The binder covers a mostly helical surface of its target, a metal-sensitive transcriptional regulator from Bacilli. A nonpolar patch lies at the centre of this surface, with a cluster of arginines and lysines to one side.

Target sequence: MTEEKKKVLNRLRRTEGQIRGIQKMIDEEKECIDVITQLSAVRSSIDRVMGMIVAENLKHCFENPEKDPKEQEERLAQAINMIVKK

Starting binder: DDDDDDEDDEELVEELVKLIKKAFKMLNPEVAEELLEIIYEAIKEGGGSDKDQAKLKEKVLDMAKKRNLSPEERVALLAIILAFIVLIQIIQ

Backbone model:
């Protein structure tokens, strides 16, 4: 748990730094392709964070199987909708 | 920096694969076989677009209805699909 939280936060901090770098690139009028390449890296990093959160929640789901399965089903279906919606 | 991202990706993929395997063991073998067919067809069709991913979810829920699966089995199915969709998005 705490180790997984640290991994998520570390990746978000790196992503935050990337976003600041992109702000500087735009202010310096860097080429469109270079800016879009960095934005794509940010998007991939965010997808990775979402994957880490999903993996942790799936582990928790399997560790607590006697919880209301209908509620778990509804939450998983909603999570799928949110992940697909991009 | 980039090297760390590659290692983290591999760990996440391995973790998601383990979760998928665990959830498959909760399924009746006949249900597991039909689910694999649905997933295989999704991979053949490309599987990457939001529409493809939404269609995958609908096919799995449709199977669960037709087979009158328990809520526990439906949780296992949805967990597999969620992990699979995340894998697709990471790999792209």
């Amino acid at each position: 748990m705490t180790e997984e939280k640290k991994k998520v936060l570390n990746r978000l901090r790196r992503t935050e730094g990337q976003i600041r770098g992109i702000q500087k690139m735009i202010d310096e009028e860097k080429e469109c392709i270079d800016v879009i390449t960095q934005l794509s890296a940010v998007r991939s990093s965010i997808d990775r964070v979402m994957g880490m959160i999903v993996a942790e929640n799936l582990k928790h789901c399997f560790e607590n199987p006697e919880k209301d399965p209908k509620e778990q089903e509804e939450r998983l279906a909603q999570a799928i909708n949110m992940i697909v919606k991009k | 920096d980039d090297d760390d991202d590659d290692e983290d990706d591999e760990e996440l993929v391995e973790e998601l694969v383990k979760l998928i395997k665990k959830a498959f063991k909760m399924l009746n073998p006949e249900v597991a076989e039909e689910l694999l067919e649905i997933i295989y067809e999704a991979i053949k069709e490309g599987g990457g677009s939001d529409k493809d991913q939404a269609k995958l979810k609908e096919k799995v829920l449709d199977m669960a209805k037709k087979r009158n699966l328990s809520p526990e089995e439906r949780v296992a199915l949805l967990a597999i699909i969620l992990a699979f969709i995340v894998l697709i998005q990471i790999i792209q």

The binder's acidic helix 1 runs from target R11, R14 and R48 towards F62, while its helices 3 and 4 lie against the target's C-terminal helix. All structures and outcomes here are computational predictions, with no assay behind them. Each step mutates the template, meaning the best design so far.

## Step 1

The mutations are K22R, D50E, A79M and I90T. Binder K22 and A79 touch target F62, D50 touches target V84, and I90 has no stable partner.

The result is a predicted gain and becomes the template. R22 and E50 keep the old contacts, M79 reaches target L58, F62 and L76, and T90 forms a backbone hydrogen bond with target R48. Methionine plausibly fills nonpolar space that alanine leaves open, though no mutation is tested alone.

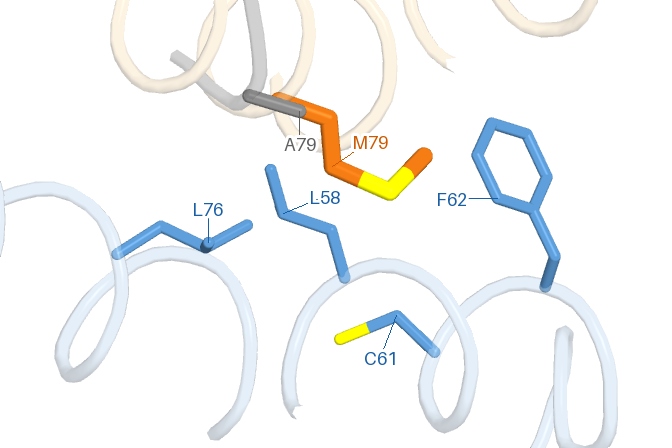
A79M beside target L58, C61, F62 and L76, with the old side chain gray, the new one orange and target residues blue. Each close-up shows one of several predicted models, with close polar atoms joined by dashes; the discussion ignores those that don't recur across predictions.

## Step 2

R22M changes a neighbour of target F62, and L78K replaces a helix 4 leucine resting on target E73, L76 and I80.

The pair is predicted to weaken binding and is dropped. M22 still meets F62, and K78 gains a salt bridge to E73, which may not repay the cost of putting charge among nonpolar side chains.

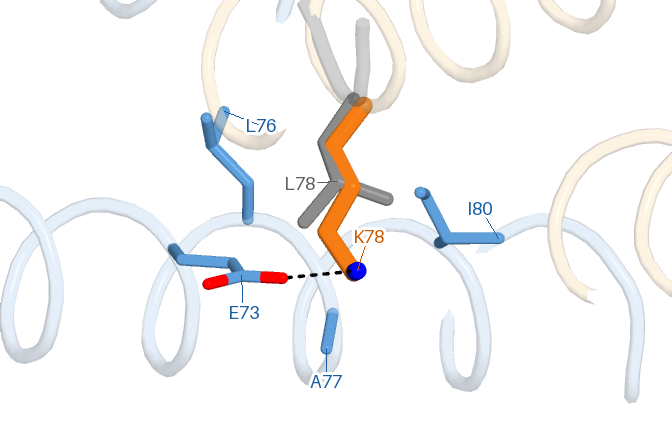
L78K with target E73, L76, A77 and I80.

## Step 3

E11Y removes a salt bridge to target K7, while V86F enlarges a valine lying against target G51 and V54.

The predicted loss is large, so the template stays. The variant cannot be placed reliably on the target. A ring may be too bulky so close to the backbone at G51, and the missing charge pair could also matter.

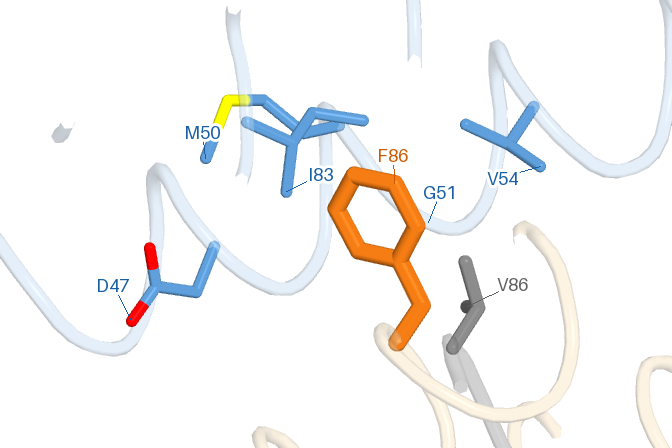
V86F with target D47, M50, G51, V54 and I83.

## Step 4

This step combines E15Q, L16M and L78V. Binder E15 pairs with target K59, L16 grazes target A55, and L78 sits on target E73, L76 and I80.

The variant is far inferior by the score and is discarded. M16 reaches target A55 and L58, but neutral Q15 loses the salt bridge, and the shorter V78 touches only L76 and A77. Those losses probably outweigh the added packing.

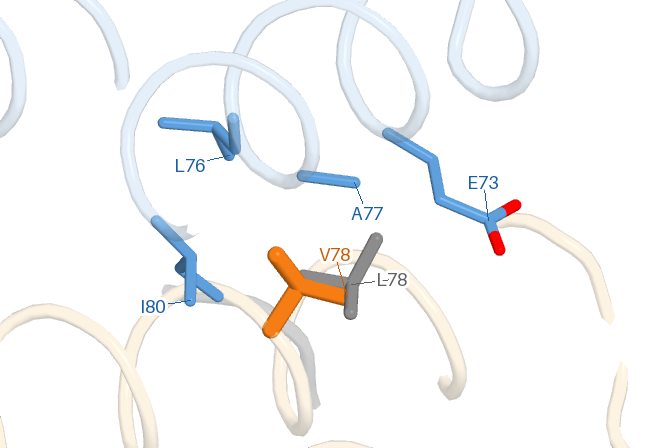
L78V with target E73, L76, A77 and I80.

## Step 5

Here L19Y and A23F join K57R and T90G. On the target, L19 covers A55, L58, K59 and F62, A23 brushes F62, K57 touches I80 and hydrogen-bonds to N81, and T90 bonds to R48.

This design is predicted to bind much worse and is rejected. Both rings contact target L58 and F62, while binder M79 loses F62, suggesting crowding. The hydrogen bonds to N81 and R48 also disappear.

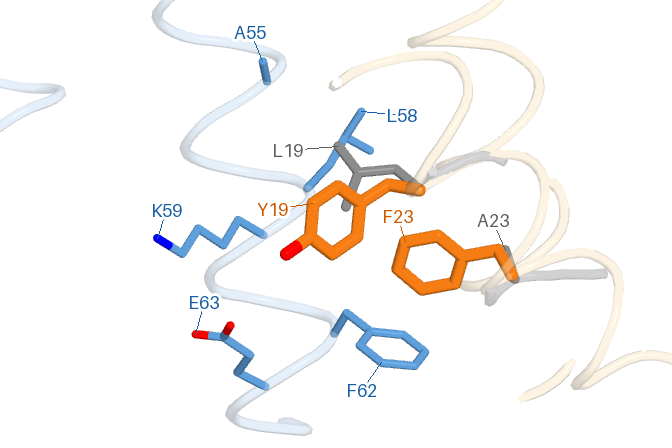
L19Y and A23F near target A55, L58, K59 and F62.

## Step 6

The mutations are D8R, L19I, L82F and I85K. Binder D8 pairs with target R11, and L19 covers the patch around target L58. L82 nestles among target V54, A79, I80 and I83, and I85 touches target V84.

The predicted effect is strongly negative, and nothing is kept. No trustworthy binding arrangement emerges. Repulsion between R8 and R11, bulk at 82 and charge at 85 are all possible causes.

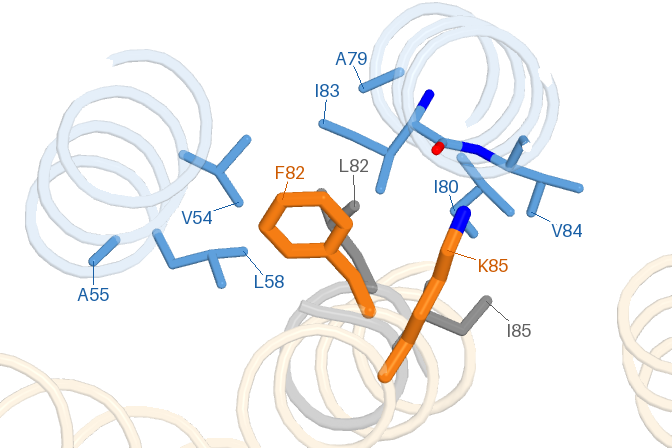
L82F and I85K laid onto the template's pose, near target V54, I80, I83 and V84.

## Step 7

D4I and D8E alter the start of helix 1, where D4 only skims target R11 and D8 forms a salt bridge with it.

Together they are predicted to strengthen binding and enter the template. E8 bridges both target R11 and R14, binder D9 also engages R11, and I4 lightly touches R14. Glutamate's extra reach is a likely, though unisolated, reason.

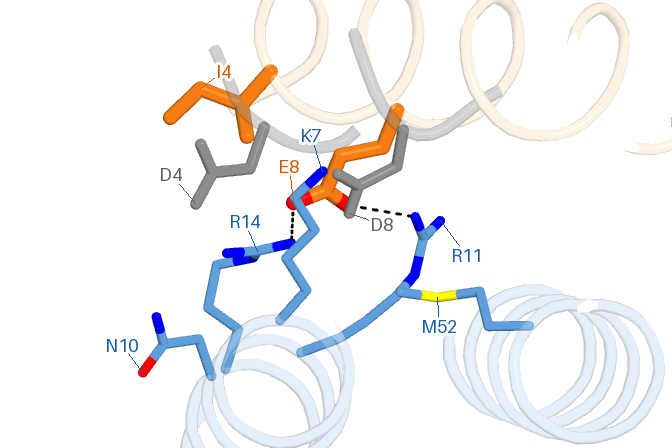
D8E and D4I near target K7, R11 and R14.

## Step 8

Q53S shortens a helix 3 residue touching target V84, and P71V replaces a proline against target P69 and K70.

The variant is superior by the score and becomes the template. S53 retains V84, and V71 adds target E73. Binder E72, V75 and I85 each lose a contact, however, so the contacts offer no clear explanation.

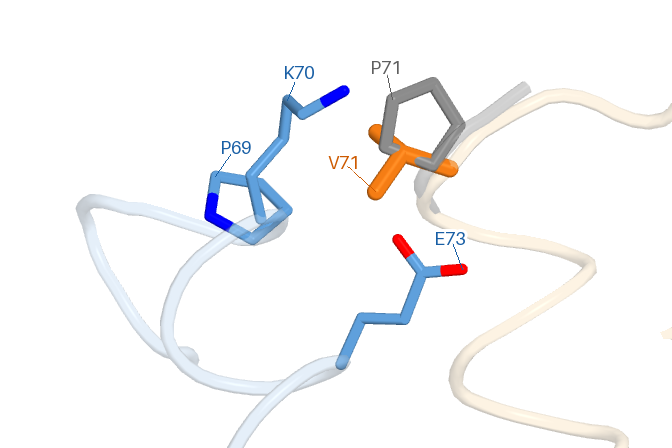
P71V with target P69, K70 and E73.

## Step 9

This step makes D5E, D9W, E50Q and E72D. Binder D5 pairs with target R11 and R14, and D9 with R11 and R48. E50 rests on target V84 and K85, and E72 grazes target P69.

A large predicted loss leaves the template unchanged. Q50 hydrogen-bonds to the backbone of V84 and K85, and D72 stays marginal. Neither E5 nor W9 keeps a salt bridge, which probably dominates the result.

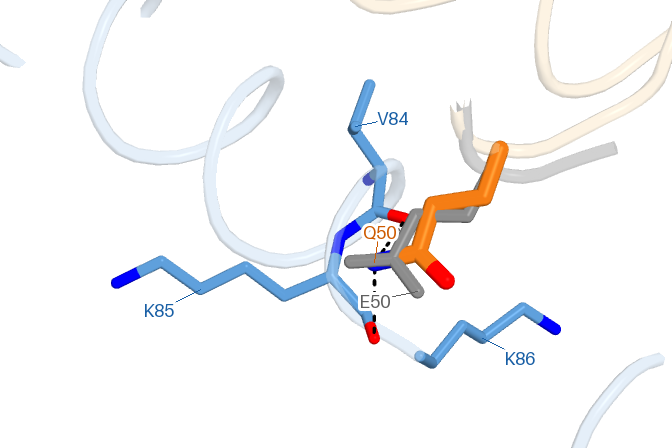
E50Q with target V84, K85 and K86.

## Step 10

E8K and L12K come with R74H and I81L. Binder E8 bridges target R11 and R14, L12 lies on target G51 and M52, R74 pairs with target E73, and I81 touches target I80.

The set is predicted to weaken binding greatly and is dropped. K8 sits near the like-charged target K7, and K12 hardly touches the surface. H74 keeps a hydrogen bond to E73, and L81 keeps I80. Lysines facing an already positive region are the likeliest problem.

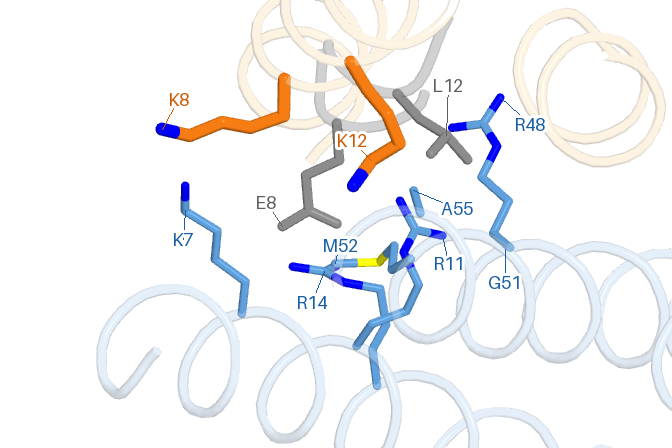
L12K and E8K near target K7, R11, R14, G51 and M52.

## Step 11

L78A trims the leucine on target E73, L76 and I80. I80V changes a binder residue with no lasting target contact.

The pair is far inferior by the score and is not kept. A78 reaches only L76, and V80 still has no partner. Lost packing at 78 is the apparent cause, though V80 could affect the binder's own fold.

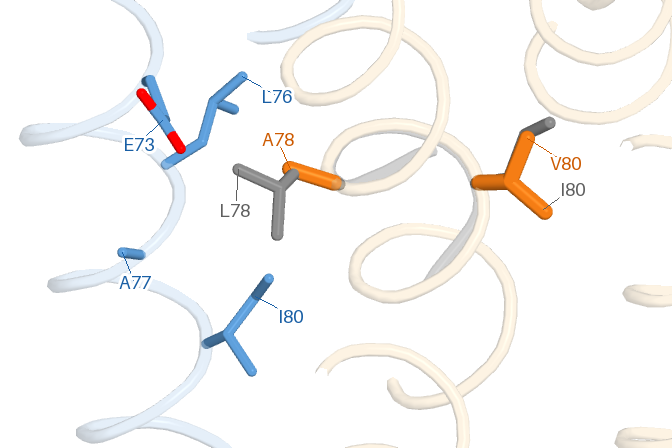
L78A, made alongside I80V, with target E73, L76, A77 and I80.

## Step 12

L78A, again removing the leucine from target E73, L76 and I80, now accompanies A54E, at a binder alanine that skims target V84.

The predicted effect is negative, so the template holds. A78 again retains only L76, while E54 settles against V84. The loss is milder than in step 11, but two losses with different partners implicate the alanine.

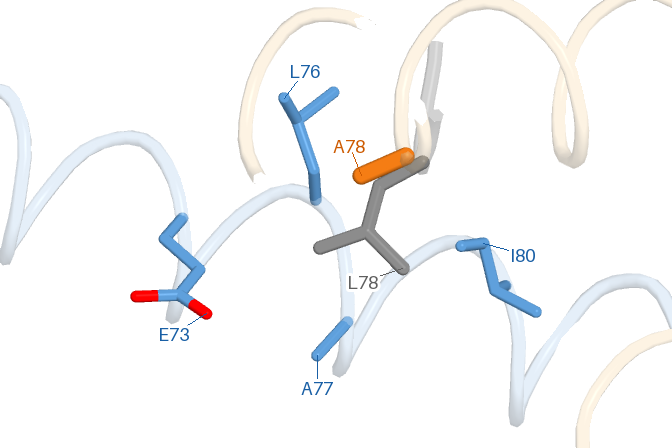
L78A, made alongside A54E, with target E73, L76, A77 and I80.

## Step 13

The mutations are E15D, L78I and Q89E. Binder E15 touches target A55 and pairs with K59, L78 covers target E73, L76 and I80, and Q89 hydrogen-bonds to target K86 and the I83 backbone.

This variant is predicted to bind far worse and is set aside. D15 keeps its salt bridge but leaves A55, and E89 trades its hydrogen bonds for packing and a salt bridge to K86. I78 misses I80, as valine and alanine do, suggesting that leucine's shape matters.

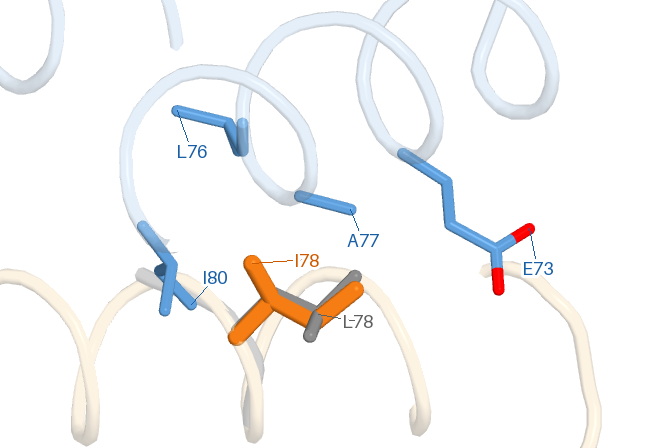
L78I with target E73, L76, A77 and I80.

## Step 14

E8Q and D9E change acids paired with target arginines: E8 with R11 and R14, and D9 with R11 and R48. E72M replaces a residue grazing target P69.

The outcome is a large predicted loss, and the template stands. M72 rests on P69, but Q8 offers only a hydrogen bond to R11, and E9 pairs only with R48. The thinner charge network is probably responsible.

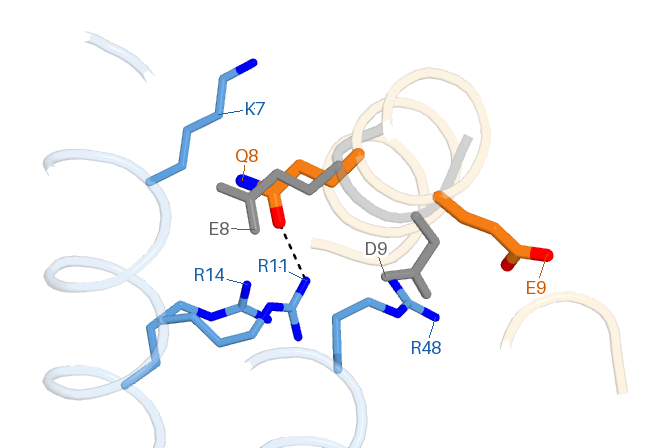
E8Q and D9E with target K7, R11, R14 and R48.

## Step 15

This step tries D6E, L19I and I81L. Binder D6 has no stable partner, L19 covers target A55, L58, K59 and F62, and I81 touches target I80.

The combination is predicted to bind better and becomes the template. E6 remains free, L81 keeps I80, and I19 releases F62. Binder M79 gains target C61 and L82 gains target L58, suggesting closer central packing. The losses in steps 6 and 10, which include L19I and I81L respectively, therefore probably arise from their other mutations.

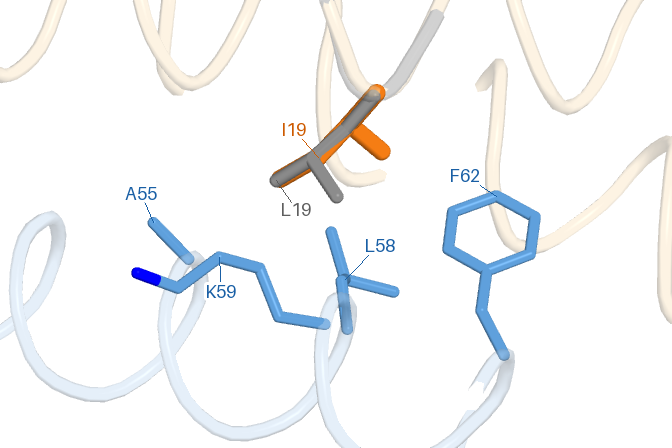
L19I with target A55, L58, K59 and F62.

## Step 16

D1S, A42N and F84H change binder residues with little target contact, limited to D1 brushing R14.

Predicted binding is essentially unchanged, and the template is retained. None of the new residues holds a contact, consistent with positions outside the interface.

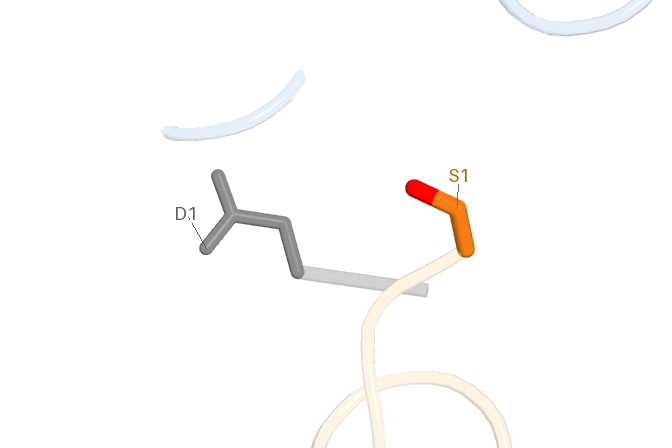
D1S, with the old binder laid onto the new pose and no target residue close enough to draw.

## What the target favors

The best design comes from step 15 and carries the mutations of steps 1, 7, 8 and 15. It is far superior to the start by the score, with a confidently predicted interface.

Final binder: DDDIDEEEDEELVEELVKIIKRAFKMLNPEVAEELLEIIYEAIKEGGGSEKDSAKLKEKVLDMAKKRNLSVEERVALLMILLAFIVLIQTIQ

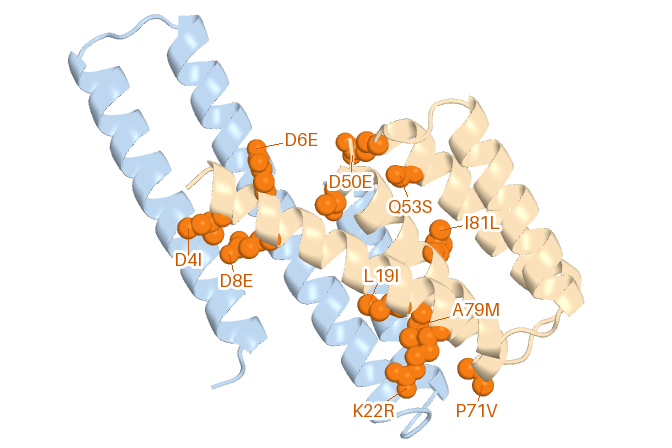
The final complex, with the target pale blue, the binder pale orange and side chains changed from the start as orange spheres.

The predictions favor acids facing the target's basic residues: binder D5, E8 and D9 at R11 and R14, E11 at K7, and E15 at K59. Every variant that neutralizes or reverses one of these charges is predicted to bind much worse, although always with other mutations present. Length also seems to matter, with aspartate favored at 5 and 9 and glutamate at 8.

At the centre, the predictions favor flexible or branched nonpolar side chains. Binder L12 and V86 cover target G51, while I19, M79 and L82 surround target L58. Leucine appears best at binder position 78, against target L76 and I80, since every replacement tried accompanies a predicted loss. At the rim, binder K57, R74 and Q89 supply polar contacts to target N81, E73 and K86.

The predictions argue against positive charge near the target's arginine cluster, lysine on its nonpolar patch, and aromatic rings at binder positions 19, 23, 82 and 86, though these too are only tested in combination.